Side-chain changes in a nanobody modelled against the TpzA carrier domain

The nanobody covers a patch of helices and loops on the carrier domain of the Aspergillus terreus nonribosomal peptide synthetase TpzA, where two phenylalanines lie among polar and charged residues. All structures and outcomes here are computed, and none is measured.

Target sequence: LATTNEERTLQEIWAQVLHLPSSKVGIDDNFFHLGGDSVNGMQAVVQARARNIPHTLEEIFRWKTIAAILSHLTGRK

Starting nanobody: QVQLQESGGGLVQAGGSLRLSCTTSGFTISTAMLSWFRQAPGEEREFVGAILSSLDITDYADSVKGRFTISRDNAKNTFYLQMNSLKTEDTAVYYCAKPEGLLFSTRESRMKYWGQGTQVTVSS

This is the structural model for those sequences.
């Protein structure tokens, strides 16, 4: 489904910017607890925009996990 | 010359509360990131929580989430750690720390500036 595809896309992006295997990036994992910071967080934002999941670094700070960010972005209709 | 100094530690019974202070100088706290760490004897320092002041966004280790709250008073150049429902496993030296510049990170290795620490002892 669309949400599942977006989850996989963000998992791939976060794994790349954090230098982790994709299997180590869960959708409920906090970006910063995985070793992320504001620098590679911005890298994740740029890559996500290019993959049609636009969001901001503030949204990563505020929502912290892939699942929570995507839930916020879609507004759950 | 960033300086950080913790205070407010002491002995408290399990279930009790304690508020720590981190008095700061040499930077603007209203836009800064500030973290709290703790270290029990024989353990590595572990992340407790952080605040990004400009957005008023906080993050906490799972072990303290719901019990600890970070706040600040810009006029006093002070950050606070309110610790409620304390457990014996919260016994540690507590440190405030800051990364260089405006970096946001919860990792100990990213912190540039540290206070001297304040002892918190939670008795059963």
């Amino acid at each position: 489904l669309a949400t599942t595809n977006e989850e996989r896309t963000l998992q791939e992006i976060w794994a790349q910017v954090l230098h982790l295997p994709s299997s180590k990036v869960g959708i409920d994992d906090n970006f910063f607890h995985l070793g992320g910071d504001s620098v590679n967080g911005m890298q994740a934002v740029v890559q996500a925009r290019a993959r049609n999941i636009p969001h901001t670094l503030e949204e990563i700070f505020r929502w912290k996990t892939i699942a929570a960010i995507l839930s916020h972005l879609t507004g759950r209709k | 010359q960033v300086q950080l100094q913790e205070s407010g530690g002491g002995l408290v019974q399990a279930g009790g509360s304690l508020r720590l202070s981190c008095t700061t100088s040499g930077f603007t706290i209203s836009t800064a990131m500030l973290s709290w760490f703790r270290q029990a004897p024989g353990e590595e320092r572990e992340f407790v929580g952080a605040i990004l002041s400009s957005l008023d966004i906080t993050d906490y280790a799972d072990s303290v989430k719901g019990r600890f709250t970070i706040s600040r008073d810009n006029a006093k150049n002070t950050f606070y750690l309110q610790m409620n429902s304390l457990k014996t496993e919260d016994t540690a030296v507590y440190y405030c720390a800051k990364p260089e510049g405006l970096l946001f990170s919860t990792r100990e290795s990213r912190m540039k500036y540290w206070g001297q620490g304040t002892q918190v002892t939670v008795s059963s």

Numbering is sequential along each chain and follows no antibody scheme. Every change is made in the binder, on the current lead, which is initially the starting design.

Changing leucine 52 to tyrosine and serine 105 to arginine is expected to hurt greatly. Leu52 in CDR2 originally rests on target Phe61, while Ser105 in CDR3 grazes target Gly36 and Asp37. The larger replacements may crowd the interface, but the variant cannot be placed reliably and is dropped.

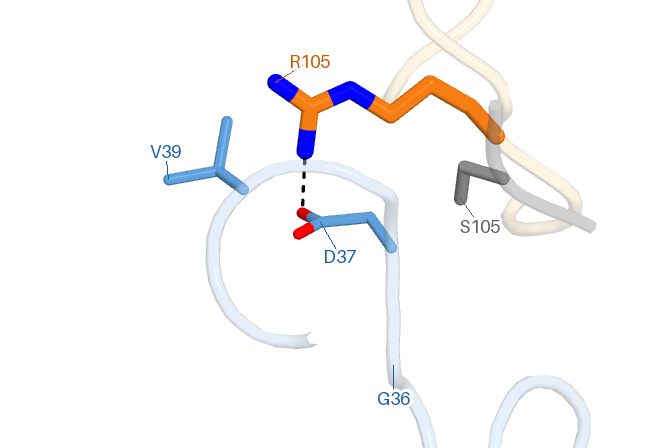
Serine 105 to arginine near target Gly36, Asp37 and Val39, with the old side chain gray, the new one orange and target residues blue. In every panel, a dashed line is a polar contact in that particular model; only those that persist from model to model count as bonds in the text.

A variant with leucine 52 to valine, leucine 55 to valine and serine 105 to methionine scores far below the current lead. Both leucines touch target Phe61, and Leu55 also meets target Glu58. Shorter valines might not reach the ring, although no dependable structure shows this.

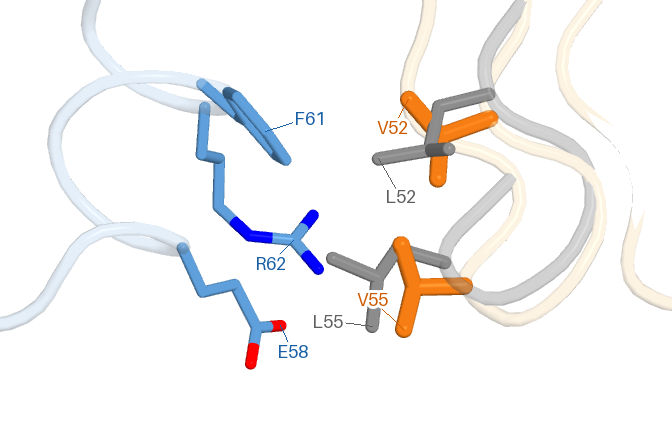
Leucines 52 and 55 to valine, beside target Glu58, Phe61 and Arg62.

With aspartate 56 to glycine, threonine 106 to valine and arginine 110 to lysine, the modelled interface improves. Position 106 in CDR3 trades a hydrogen bond to the backbone of target Phe32 for packing against that residue, which plausibly suits a nonpolar valine. Lys110 only brushes target Asp37, where arginine made a salt bridge, and position 56 has no lasting contact either way. No change can be credited alone, and all three are carried forward.

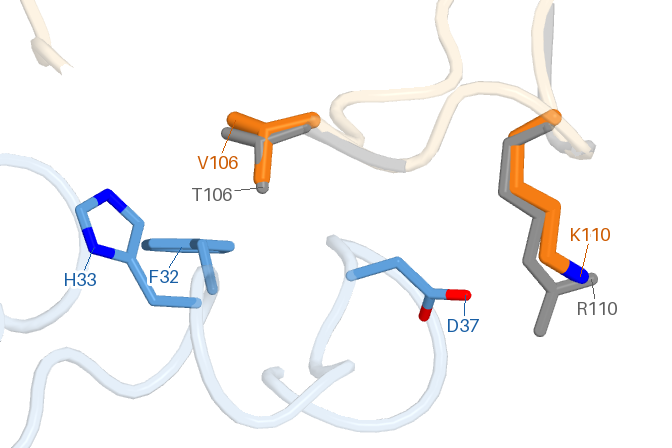
Threonine 106 to valine and arginine 110 to lysine, with target Phe32, His33 and Asp37.

Combining leucine 55 to serine, isoleucine 57 to threonine, serine 105 to arginine and arginine 107 to tyrosine is predicted to be severely damaging. In the current lead, Leu55 lies against target Glu58, Ile57 against target Phe61 and Arg62, and Arg107 against target Gly35. Small polar residues probably weaken the CDR2 packing, though the variant's placement is uncertain.

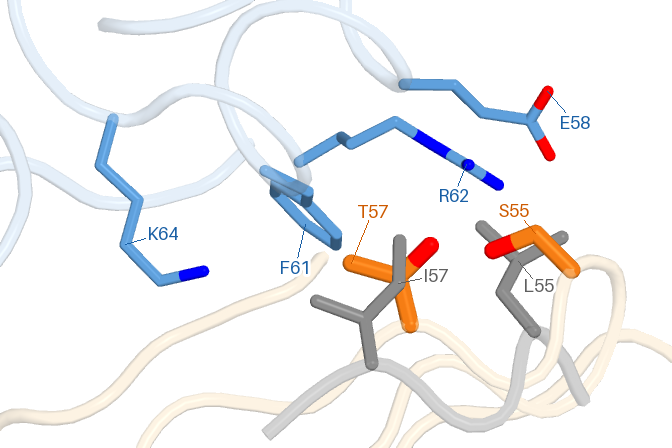
Isoleucine 57 to threonine and leucine 55 to serine, near target Glu58, Phe61 and Arg62.

Changing leucine 103 to tyrosine and phenylalanine 104 to tyrosine is expected to help. Leu103 in CDR3 simply leans on target Asp37, whereas Tyr103 also hydrogen-bonds to it and reaches target Ser38 and Val39. Tyr104 preserves the contacts with target Phe32 and Phe61 and the backbone hydrogen bonds to target Ser38, while Arg107 leaves target Gly35. The richer contacts at 103 are a plausible, untested cause, and both tyrosines join the current lead.

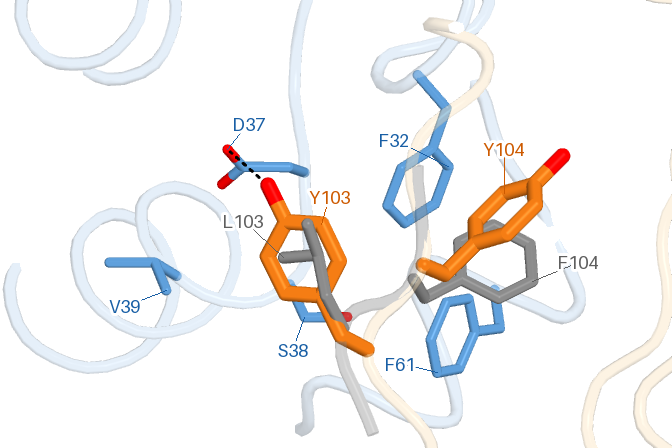
Leucine 103 and phenylalanine 104 to tyrosine, with target Phe32, Asp37, Ser38, Val39 and Phe61.

After isoleucine 57 to leucine, aspartate 59 to glutamate and tyrosine 104 to isoleucine, the modelled interaction gets much weaker. Leu57 keeps the same partners, and Glu59 retains hydrogen bonds to target Asn30 and His33 while gaining a salt bridge to target Lys64. Ile104 keeps its backbone bonds but loses target Phe32, suggesting that the aromatic ring matters.

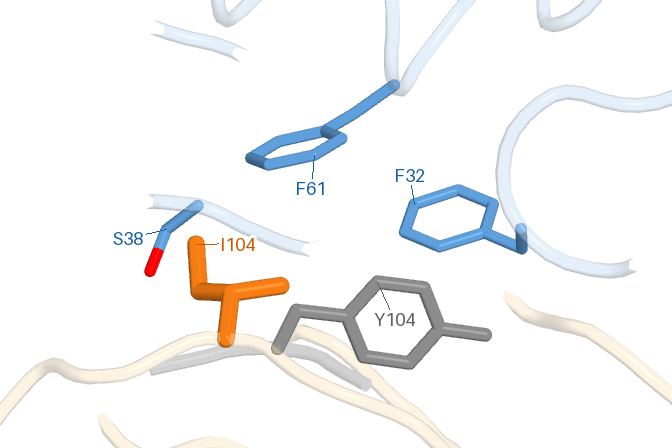
Tyrosine 104 to isoleucine, among target Phe32, Ser38 and Phe61.

A variant carrying isoleucine 57 to tyrosine, threonine 58 to tryptophan, tyrosine 103 to tryptophan and tyrosine 104 to alanine scores far below the current lead. Trp58 preserves a backbone bond to target Lys64, and Trp103 still bonds to target Asp37. Tyr57 exchanges target Arg62 for Phe32 and Lys64, while Ala104 loses target Phe32. Aromatic bulk elsewhere apparently cannot replace the ring at 104.

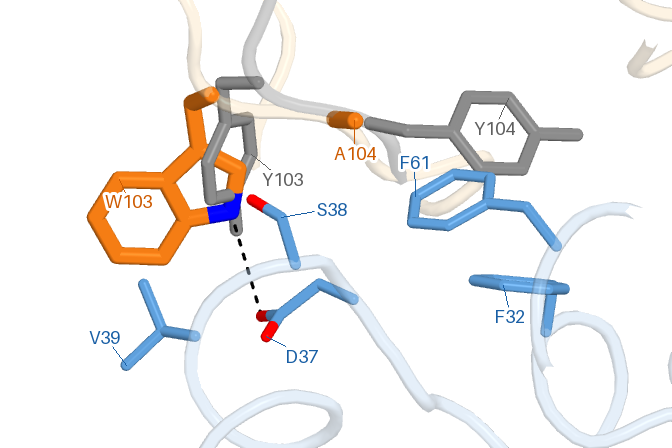
Tyrosine 104 to alanine and tyrosine 103 to tryptophan, with target Phe32, Asp37 and Phe61.

Changing leucine 102 to tyrosine and serine 105 to alanine is predicted to be tolerated, without gain. Position 102 loses a faint contact with target Ser38, and Ala105 skims target Gly36 and Asp37 as serine did. Binder Arg107 gains hydrogen bonds to the target backbone at His33 and Leu34, to no evident benefit. Neither change is kept.

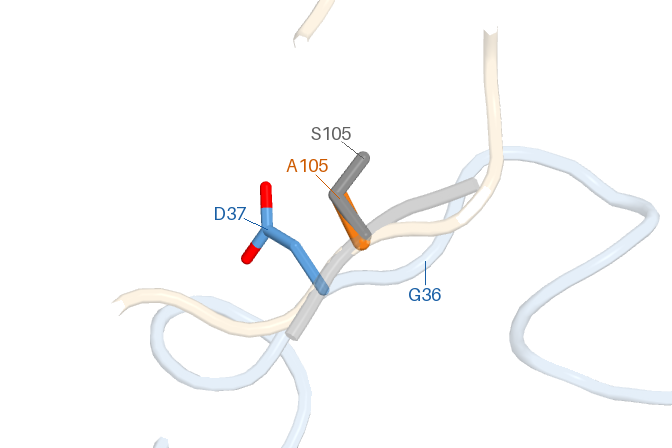
Serine 105 to alanine, beside target Gly36 and Asp37.

With leucine 55 to arginine, tyrosine 103 to arginine and tyrosine 104 to asparagine, the modelled interface deteriorates sharply. No trustworthy arrangement emerges. The replaced residues cover target Glu58, Asp37, Val39 and both phenylalanines, so lost packing may outweigh any attraction between the arginines and the target's acids.

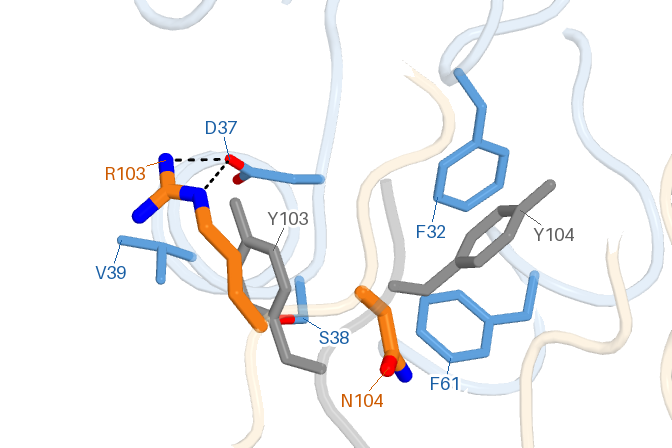
Tyrosine 104 to asparagine and tyrosine 103 to arginine, with target Phe32, Asp37 and Phe61.

Methionine 33 to tyrosine with leucine 55 to aspartate leaves the modelled interaction about unchanged. Tyr33 in CDR1 touches target Phe61, as methionine does. Asp55 forms a salt bridge with target Arg62 but sits near the like charge of target Glu58, and these effects may cancel. The current lead stays.

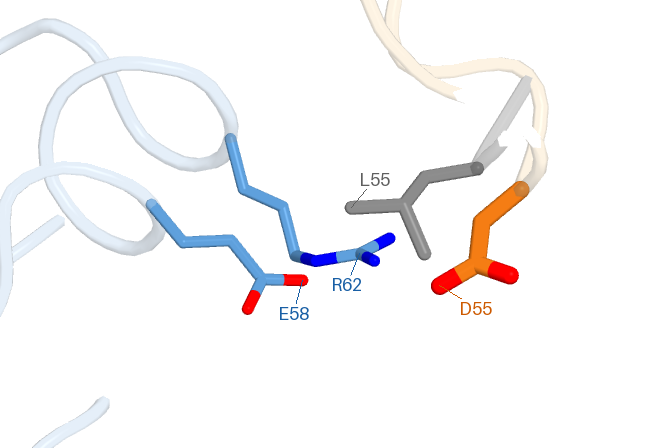
Leucine 55 to aspartate, near target Glu58 and Arg62.

Pairing methionine 33 to serine with tyrosine 104 to phenylalanine is expected to hurt. Ser33 no longer reaches target Phe61, whereas Phe104 reproduces the tyrosine's contacts. The cost could come from the small polar serine or the missing hydroxyl at 104, and the contacts do not settle which.

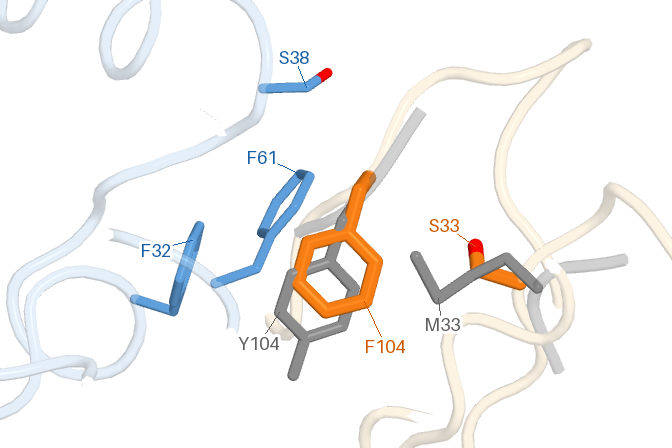
Tyrosine 104 to phenylalanine and methionine 33 to serine, with target Phe32, Ser38 and Phe61.

On changing aspartate 59 to glutamine and leucine 102 to glutamine, the modelled interaction gets far weaker. Gln59 in CDR2 still bonds to target Asn30 and His33, but its packing shifts from target His33 to Phe32. Gln102 loses only a marginal contact. A short, negatively charged side chain may fit best beside target His33 and Lys64.

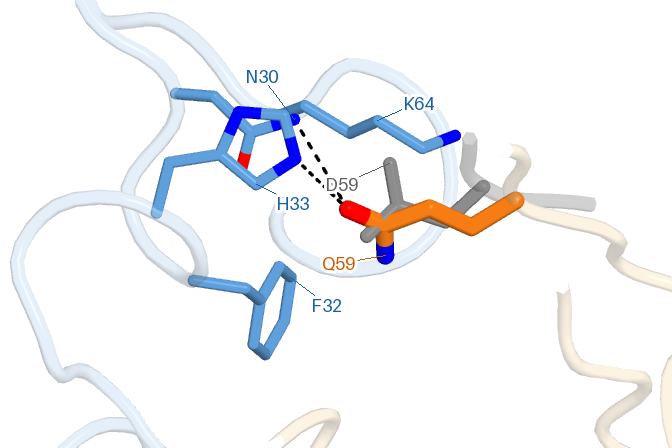
Aspartate 59 to glutamine, among target Asn30, Phe32, His33 and Lys64.

Together, threonine 31 to serine, methionine 33 to valine, serine 54 to alanine and proline 99 to alanine are predicted to be advantageous. None of the new residues touches the target consistently, and position 33 gives up target Phe61. However, binder Leu55 now meets that ring and makes a backbone hydrogen bond to target Arg62, so the benefit may come indirectly from how the loops settle. All four changes enter the current lead.

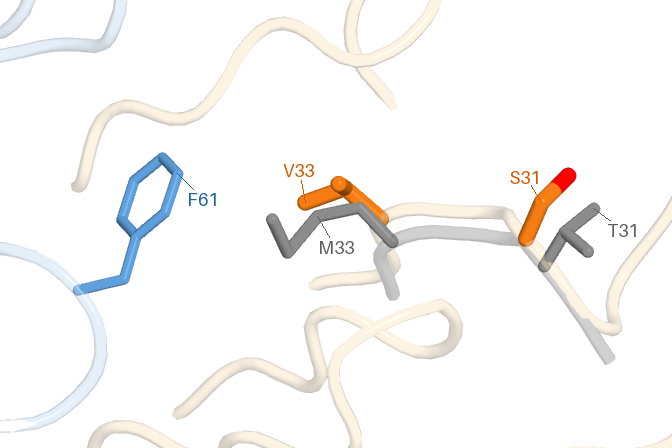
Methionine 33 to valine and threonine 31 to serine, shown with target Phe61.

The combination of threonine 58 to glutamate, aspartate 59 to asparagine, tyrosine 104 to leucine and serine 105 to tryptophan scores far below the current lead. Its position on the target is unresolved. Possible causes include the altered charges near target Lys64, the missing ring beside target Phe32 and Phe61, and new bulk near target Gly36.

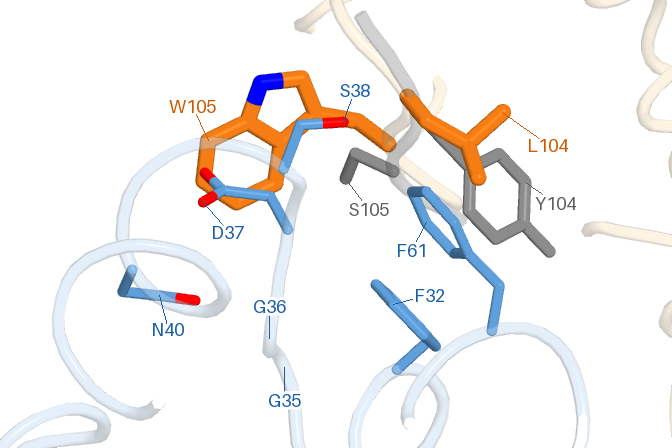
Tyrosine 104 to leucine and serine 105 to tryptophan, overlaid on the earlier design's pose near target Phe32, Gly36, Asp37 and Phe61.

Tyrosine 103 to leucine with arginine 107 to tyrosine is predicted to be highly damaging. Leu103 still lies against target Asp37 but loses the hydrogen bond and the contact with target Val39. Tyr107 adds a contact with target Gly35. The result supports a role for Tyr103, although Tyr107 may share the blame.

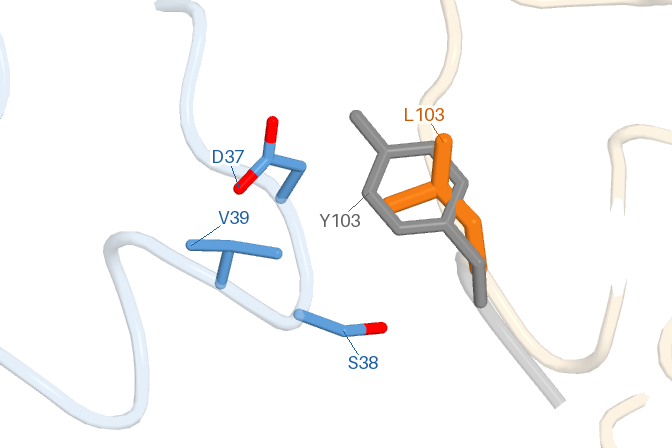
Tyrosine 103 to leucine, beside target Asp37, Ser38 and Val39.

With leucine 52 to asparagine, leucine 55 to phenylalanine and tyrosine 104 to valine, the modelled interface deteriorates. Phe55 and Val104 keep their predecessors' partners, but polar Asn52 hardly reaches target Phe61, and binder Tyr60 loses a backbone bond to target His33. Thinner nonpolar cover over target Phe61 is a reasonable explanation.

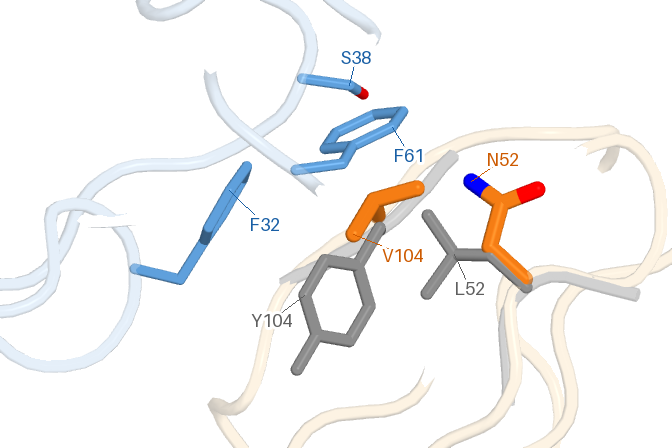
Tyrosine 104 to valine and leucine 52 to asparagine, with target Phe32, Ser38 and Phe61.

Changing tyrosine 103 to asparagine and tyrosine 104 to phenylalanine is expected to hurt badly. Phe104 maintains the existing contacts, while Asn103 bonds to target Ser38 and abandons target Asp37 and Val39. Hydrogen bonding from a short side chain seems a poor substitute for tyrosine's reach and surface.

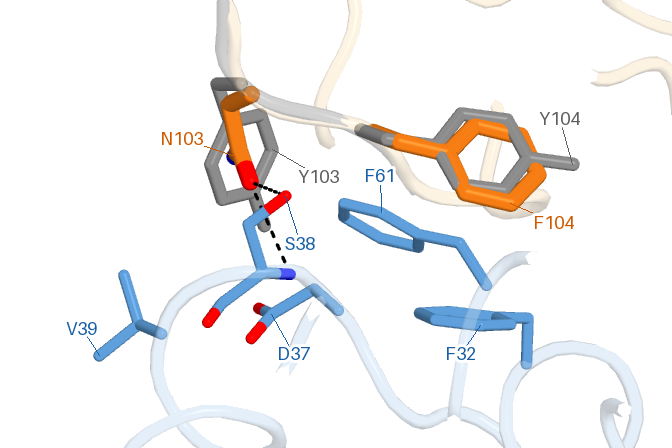
Tyrosine 104 to phenylalanine and tyrosine 103 to asparagine, with target Phe32, Asp37, Ser38 and Phe61.

A variant with leucine 52 to proline, leucine 55 to phenylalanine and isoleucine 57 to leucine scores below the current lead. Pro52 and Leu57 stay against target Phe61, but Phe55 loses both that ring and the backbone bond to target Arg62. Since Phe55 keeps these in an earlier variant, the rigid proline may be reshaping CDR2.

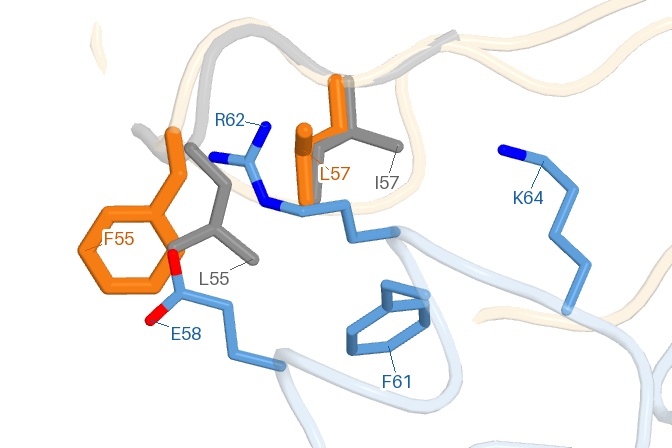
Isoleucine 57 to leucine and leucine 55 to phenylalanine, near target Glu58, Phe61 and Arg62.

After leucine 55 to threonine, isoleucine 57 to leucine, tyrosine 103 to arginine and arginine 107 to glutamate, the modelled interaction gets much weaker. Arg103 forms a salt bridge with target Asp37 but leaves target Val39, and Thr55 loses target Phe61 and Arg62. Leu57 keeps its partners, and Glu107 merely grazes target Gly35. The new charge pair apparently cannot repay the lost packing.

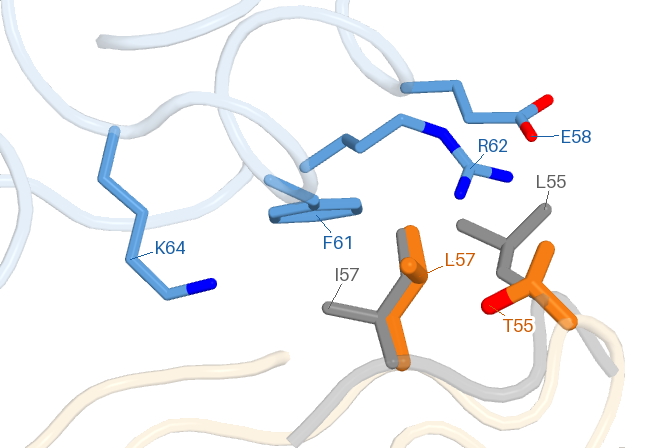
Isoleucine 57 to leucine and leucine 55 to threonine, near target Glu58, Phe61 and Arg62.

The best design overall carries Ser31, Val33, Ala54, Gly56, Ala99, Tyr103, Tyr104, Val106 and Lys110. It scores far above the start, and its interface is predicted with confidence.

Final nanobody: QVQLQESGGGLVQAGGSLRLSCTTSGFTISSAVLSWFRQAPGEEREFVGAILSALGITDYADSVKGRFTISRDNAKNTFYLQMNSLKTEDTAVYYCAKAEGLYYSVRESKMKYWGQGTQVTVSS

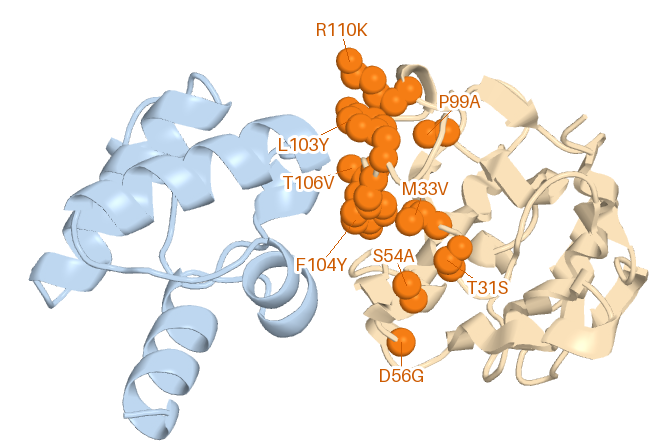
The final complex, with the target pale blue, the binder pale orange and side chains that differ from the start as orange spheres.

The predictions favor nonpolar cover for the target's phenylalanines: binder Leu52, Leu55 and Ile57 around Phe61, Val106 against Phe32, and an aromatic ring at 104 touching both. They also favor tyrosine at 103, which bonds to target Asp37 while reaching target Val39, and aspartate at 59 for target Asn30 and His33. Backbone hydrogen bonds from binder positions 55, 58, 60 and 104 complete the interface. Because changes always come in groups, these preferences remain inferences. On that basis, the predictions argue against losing the ring at 104, replacing Tyr103 or Asp59, putting bulky residues at 105, or exchanging the nonpolar CDR2 side chains for small, uncharged polar ones.